User: The target is a bacterial YgiT-type zinc finger domain-containing protein: MTCDLCGSPVKEQMVTYTIQLGDKLVVVEHVPAKVCIQCGERLYSPDTVERLQKTVWEQRSPARMLQTPVFDFAAK

The starting antibody Fv, numbered sequentially along each chain, is: VH: QVQLVQSGAEVKKPGASVKVSCKASGYTFNIYAINWVRQAPGQGLEWMGDIGPGDDDTQYDKKFQGRVTMTRDTSISTAYMELSRLRSDDTAVYYCARKYWLDFRYYGMDVWGQGTTVTVSS VL: DIQMTQSPSFLSASVGDRVTITCRASQGIRRYLAWYQQKPEKAPKRLIYAASSLQSGVPSRFSGSGSGTEFTLTISSLQPEDFATYYCQQSNNTPYTFGQGTKLEIK

All structures and binding outcomes here are predicted by modelling rather than measured.

Does the heavy-chain L102K+F104G mutant bind more tightly than the starting design?

Model: No, it is predicted to bind less tightly, so the start remains the baseline. Two hydrophobic CDR-H3 residues give way to a charged lysine and a flexible glycine. Neither design can be placed reliably on the target, so contacts cannot explain the result.

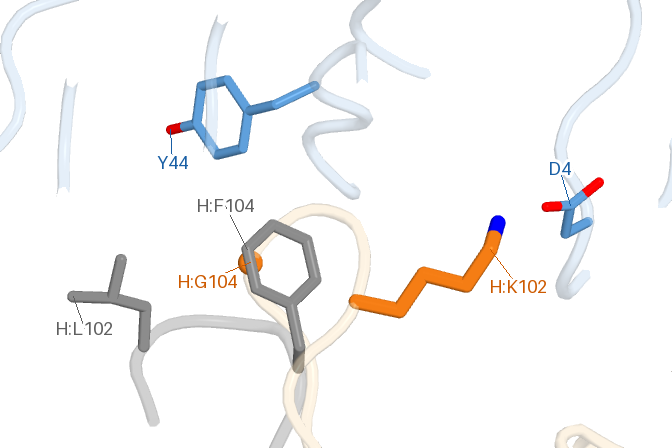
Heavy-chain L102K+F104G near target D4 and Y44, with the old binder overlaid on the new pose, old side chains gray, new ones orange and target residues blue. In every panel, a dashed line is a polar contact in that particular model; the text counts only contacts that most of the models share.

User: Tell me whether heavy-chain N30A+Y32F+Y100F+F104R leaves binding better or worse.

Model: Better, by prediction, and this becomes the baseline. A defined binding mode emerges: heavy-chain F100 in CDR-H3 lies against target P46, V49, E50 and Q53, and heavy-chain F32 in CDR-H1 meets target E50. Heavy-chain A30 and R104 make no lasting contact. Less polar rings may suit this helix, but no single mutation can be credited.

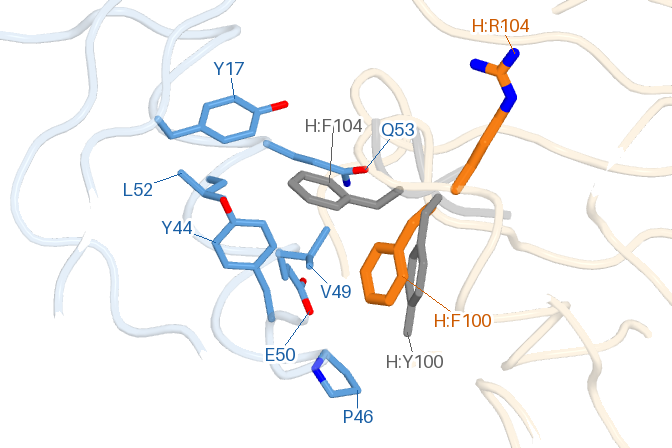
Heavy-chain Y100F+F104R with target P46, V49, E50 and Q53.

User: Sort light-chain R30S+N92Y: stronger binder, weaker binder or no change?

Model: Stronger binder in the model, and both mutations carry forward. Light-chain R30 in CDR-L1 rests on target L5 and forms a salt bridge with target E41, whereas serine only grazes L5. Light-chain position 92 has no steady contact either way. Light-chain S52 and S67 gain hydrogen bonds to target D4, perhaps because the chain settles differently.

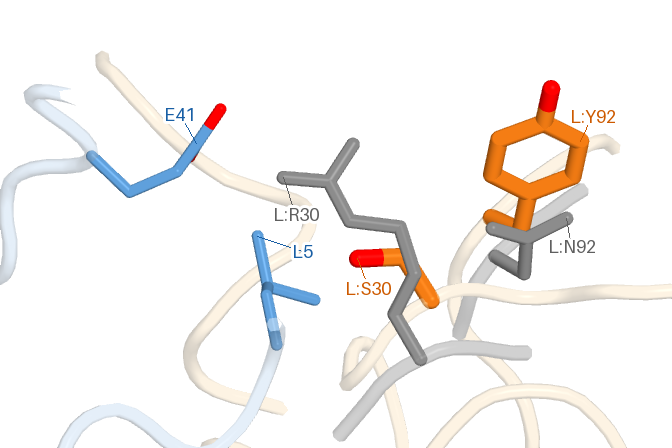
Light-chain R30S+N92Y with target L5 and E41.

User: Is the binder improved by heavy-chain I31L+L102H?

Model: It appears not; predicted binding worsens greatly. In the baseline, heavy-chain I31 contacts target Q53, K54 and W57, while heavy-chain L102 nestles among target Y17, L52, Q53 and V56. The mutant has no reliable placement. Polar histidine may suit that largely hydrophobic patch poorly, though leucine's different branching could also matter.

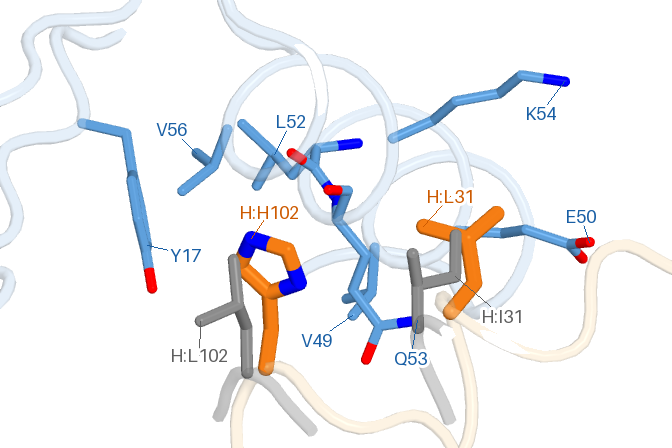
Heavy-chain I31L+L102H overlaid on the baseline pose, with target Y17, L52, Q53, K54 and V56.

User: Does heavy-chain F32L+G54D with light-chain R31S+Y49H bind less well than the baseline?

Model: Yes, far less well by prediction. In the baseline, heavy-chain F32 touches target E50, light-chain R31 hydrogen-bonds to the target R42 backbone, and light-chain framework residue Y49 covers target P46. Heavy-chain G54 has no steady contact. The mutant's position is uncertain, and the four effects cannot be separated.

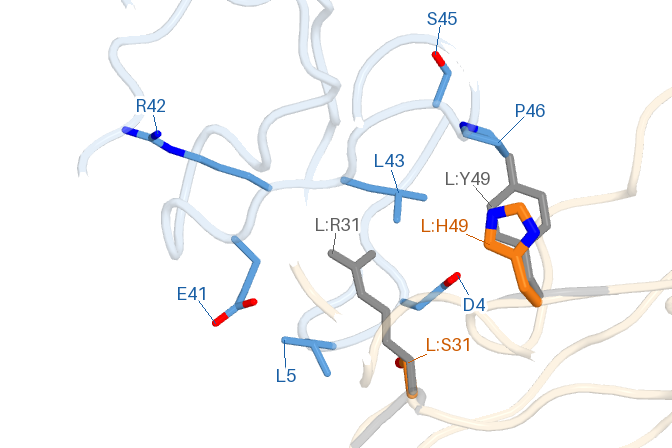
Light-chain R31S+Y49H overlaid on the baseline pose, with target D4, R42 and P46.

User: Does heavy-chain I31N+F32L bind more tightly than the baseline?

Model: No, much less tightly in the model. These CDR-H1 positions normally lie along target E50, Q53, K54 and W57, and the mutant finds no convincing fit. Making one polar and removing the other's ring probably weakens packing against the helix.

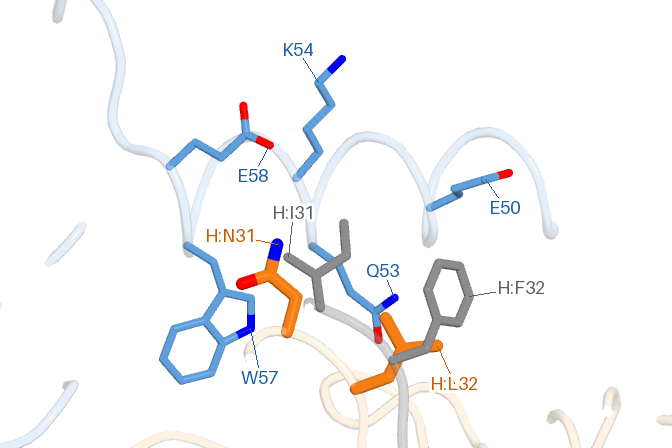
Heavy-chain I31N+F32L with target E50, Q53, K54 and W57.

User: Does heavy-chain Y107R with light-chain S52N leave binding better or worse?

Model: Much worse, as computed. Heavy-chain R107 keeps the tyrosine's hydrogen bond to the target Y44 backbone, but leans on target P46 instead of L43 and V49. Light-chain N52 in CDR-L2 only brushes target D4, losing serine's hydrogen bond. Heavy-chain Y106 also loses its bond to target E41. Either mutation could be responsible.

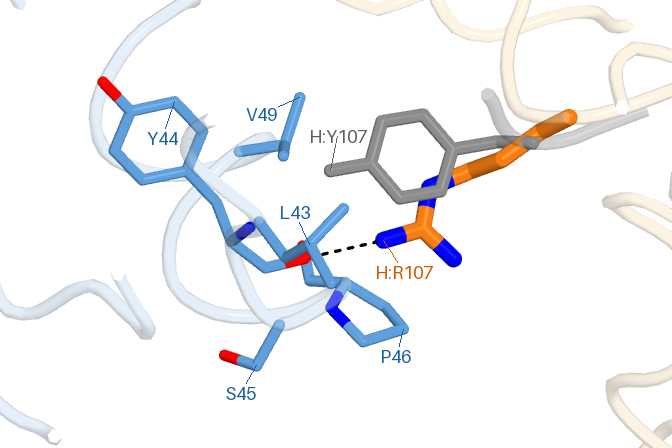
Heavy-chain Y107R with target L43, Y44, P46 and V49.

User: Which bin fits heavy-chain F100T: stronger, weaker or no change?

Model: No real change is predicted, so the baseline keeps phenylalanine. Threonine retains contact with target V49 but gives up P46, E50 and Q53, which suggests that the ring's wider reach is dispensable.

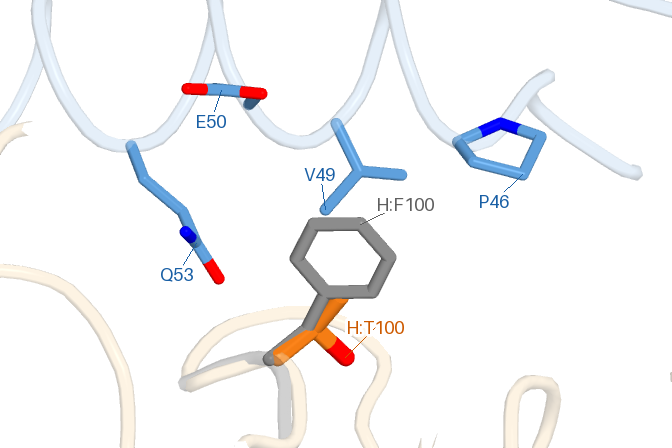
Heavy-chain F100T with target P46, V49, E50 and Q53.

User: Is the binder improved by heavy-chain F100T+Y106R?

Model: It appears not; modelled binding worsens. Heavy-chain Y106 hydrogen-bonds to target E41 and the R42 backbone while resting on L43. Arginine instead pairs with target D4, the binder shifts, and heavy-chain W101 loses its packing against target L21, Q53 and V56. Since heavy-chain F100T alone is about neutral, the arginine is the likely cause, despite its new salt bridge.

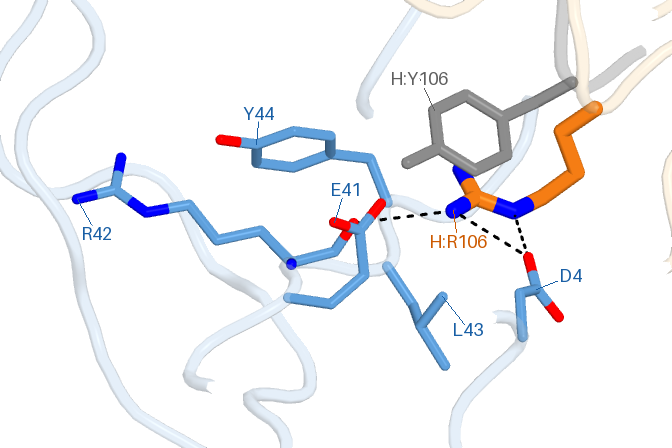
Heavy-chain Y106R with target D4, E41, R42 and L43.

User: Does heavy-chain I31R+P53Q bind less well than the baseline?

Model: Yes, it is expected to bind far less well. Heavy-chain I31 and P53, the latter in CDR-H2, both touch target W57 in the baseline, and the mutant cannot be placed with confidence. Long polar side chains may fit that ring less snugly than compact nonpolar ones.

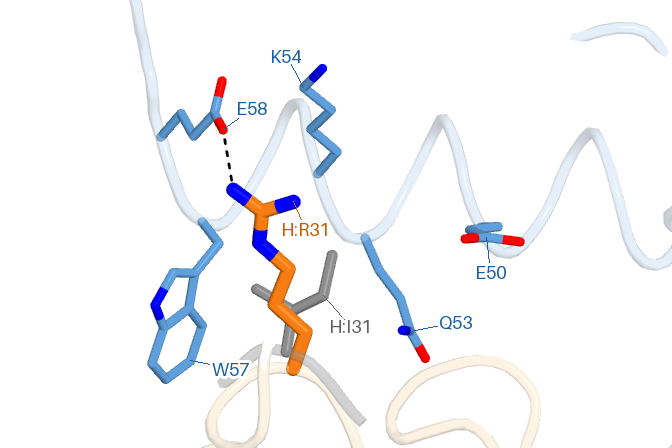
Heavy-chain I31R with target Q53, K54 and W57.

User: Does heavy-chain F100Y with light-chain S52R bind more tightly?

Model: No, less tightly by prediction. The tyrosine keeps the ring's contacts and adds a hydrogen bond to the target P46 backbone, while the arginine replaces a hydrogen bond to target D4 with a salt bridge. However, heavy-chain Y107 and light-chain A50 lose target L43, and light-chain S67 loses target D4. Those losses may outweigh the local gains.

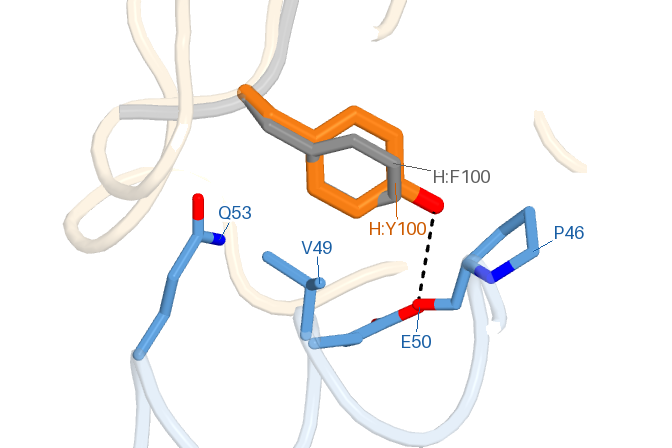
Heavy-chain F100Y with target P46, V49, E50 and Q53.

User: Tell me whether heavy-chain L102Y with light-chain R31M makes binding better or worse.

Model: Worse, by a large predicted margin, and no dependable pose remains. Tyrosine may be too bulky for the leucine's place among target Y17, L52 and V56. Methionine also cannot reproduce the arginine side chain's hydrogen bond to the target R42 backbone.

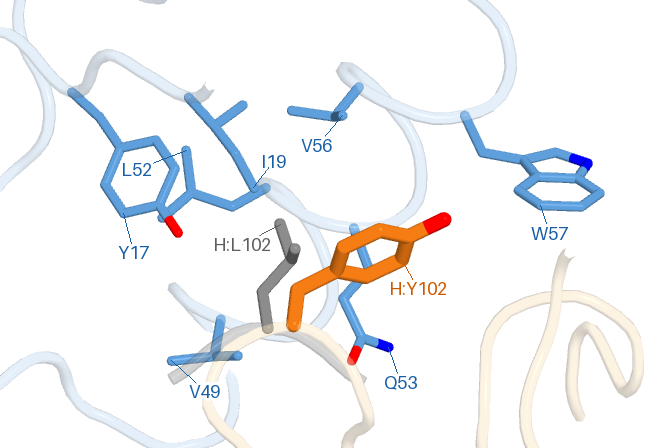
Heavy-chain L102Y overlaid on the baseline pose, with target Y17, L52, Q53 and V56.

User: Sort heavy-chain F100H with light-chain S30F: stronger, weaker or no change?

Model: A much weaker binder in the model, with no settled placement. Histidine brings polarity beside target P46 and V49, and phenylalanine adds bulk where serine just skims target L5. Heavy-chain position 100 tolerates threonine, so polarity alone is an unlikely explanation, and the cause stays open.

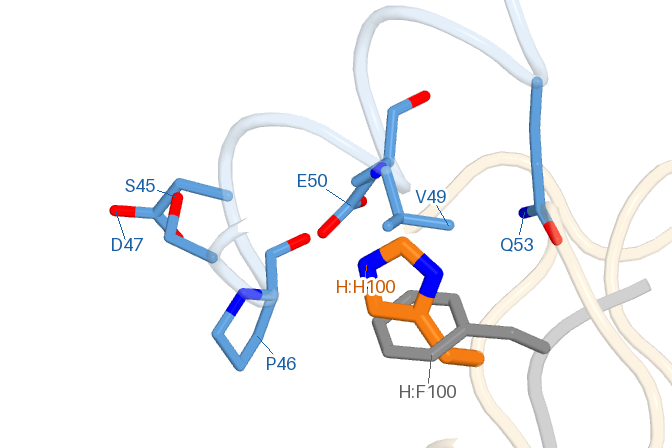
Heavy-chain F100H overlaid on the baseline pose, with target P46, V49, E50 and Q53.

User: Is the binder improved by heavy-chain Y27R+Y107T?

Model: It appears not; computed binding falls sharply, and the pose becomes uncertain. Heavy-chain Y27 hardly reaches target E50, whereas heavy-chain Y107 sits on target L43 and V49 and bonds to the Y44 backbone. Threonine is probably too short to do the same, although its effect is not isolated.

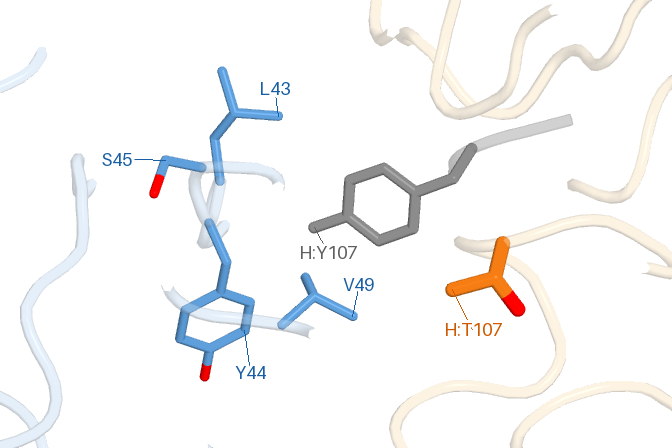
Heavy-chain Y107T with target L43, Y44 and V49.

User: Does heavy-chain D57S+K99R bind less well than the baseline?

Model: No, it is predicted to bind better and becomes the baseline. Neither position, in CDR-H2 and CDR-H3 respectively, steadily contacts the target before or after. Heavy-chain I31 loses its hydrogen bond to target Q53, and heavy-chain P53 and F100 lose some packing. The contacts do not explain the gain.

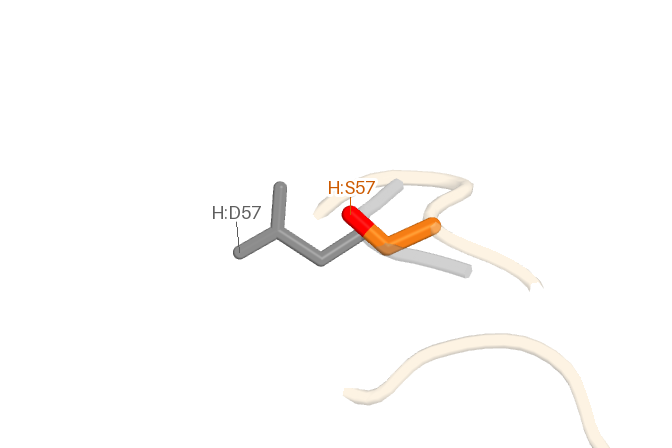
Heavy-chain D57S, with no target residue near enough to draw.

User: Does heavy-chain R98K bind more tightly than this baseline?

Model: No, far less tightly by prediction. Heavy-chain R98 forms a salt bridge with target E50 that lysine fails to keep. Heavy-chain W101 also loses packing against target Q53 and V56, and heavy-chain D103 loses its bond to target Y17. With the charge unchanged, arginine's reach and forked head seem to matter.

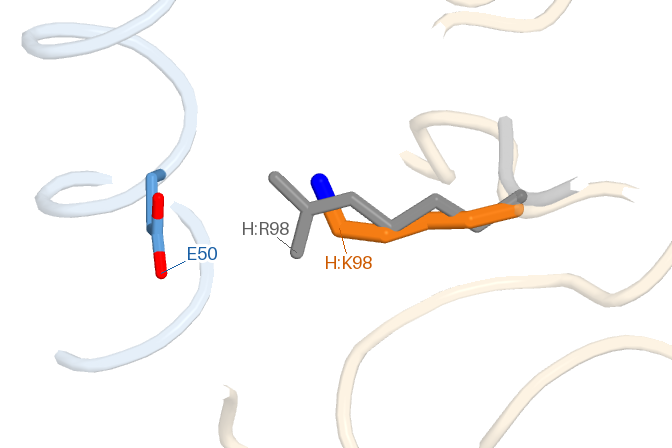
Heavy-chain R98K with target E50.

User: Does heavy-chain G52M leave binding better or worse?

Model: Better in the model, and the mutation is kept. Neither glycine nor methionine at this CDR-H2 position holds a target contact. Yet heavy-chain I31 and F100 regain their interactions with target Q53, and heavy-chain P53 returns to target W57. Methionine may help indirectly by supporting the loops.

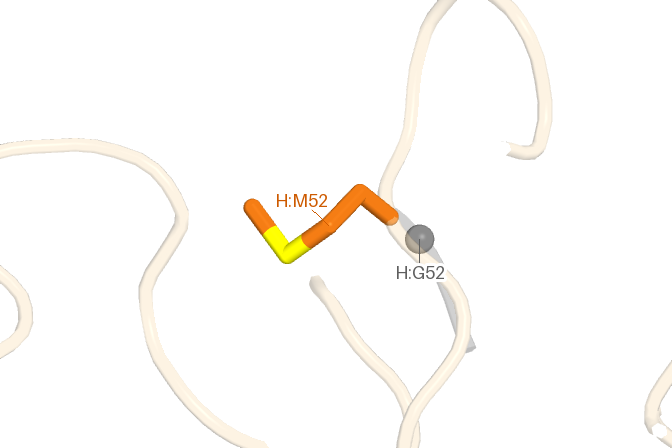
Heavy-chain G52M, with no target residue near enough to draw.

User: Which design is best overall, and what does this target want from a binder?

Model: The best carries heavy-chain N30A+Y32F+G52M+D57S+K99R+Y100F+F104R and light-chain R30S+N92Y: VH: QVQLVQSGAEVKKPGASVKVSCKASGYTFAIFAINWVRQAPGQGLEWMGDIMPGDDSTQYDKKFQGRVTMTRDTSISTAYMELSRLRSDDTAVYYCARRFWLDRRYYGMDVWGQGTTVTVSS VL: DIQMTQSPSFLSASVGDRVTITCRASQGISRYLAWYQQKPEKAPKRLIYAASSLQSGVPSRFSGSGSGTEFTLTISSLQPEDFATYYCQQSYNTPYTFGQGTKLEIK

It is predicted to bind far better than the start, with moderate confidence in its interface.

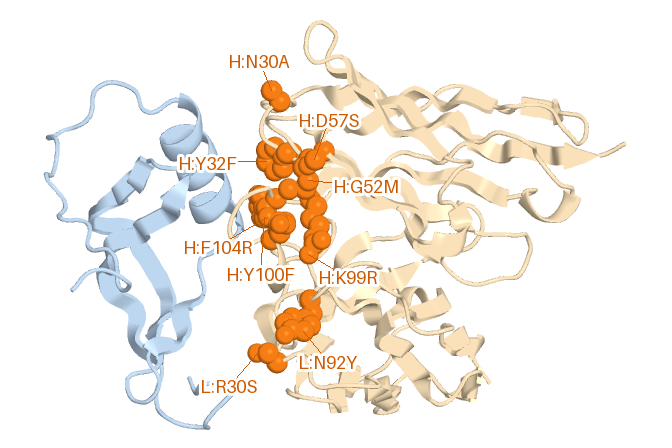
The final complex, with the target pale blue, the binder pale orange and side chains that differ from the start as orange spheres.

The predictions favor nonpolar packing along the target helix from P46 to W57, using compact heavy-chain I31, P53 and L102 and aromatic heavy-chain F32 and W101. Heavy-chain position 100 accepts phenylalanine or threonine, while position 98 needs arginine rather than lysine opposite target E50.

Along target E41 to Y44, they favor tyrosines at heavy-chain 106 and 107, which combine packing with hydrogen bonds to the target backbone. Heavy-chain D103 bonds to target Y17, light-chain Y49 and A50 cover target P46 and L43, and light-chain R31, S52 and S67 supply polar partners for target D4.

They disfavor arginine in place of those heavy-chain tyrosines, and polar or bulkier replacements at heavy-chain 31 and 102, though most of that evidence comes from combined mutations. A new salt bridge need not help when packing is lost elsewhere, and positions without direct contact, such as heavy-chain 52, can still improve predicted binding.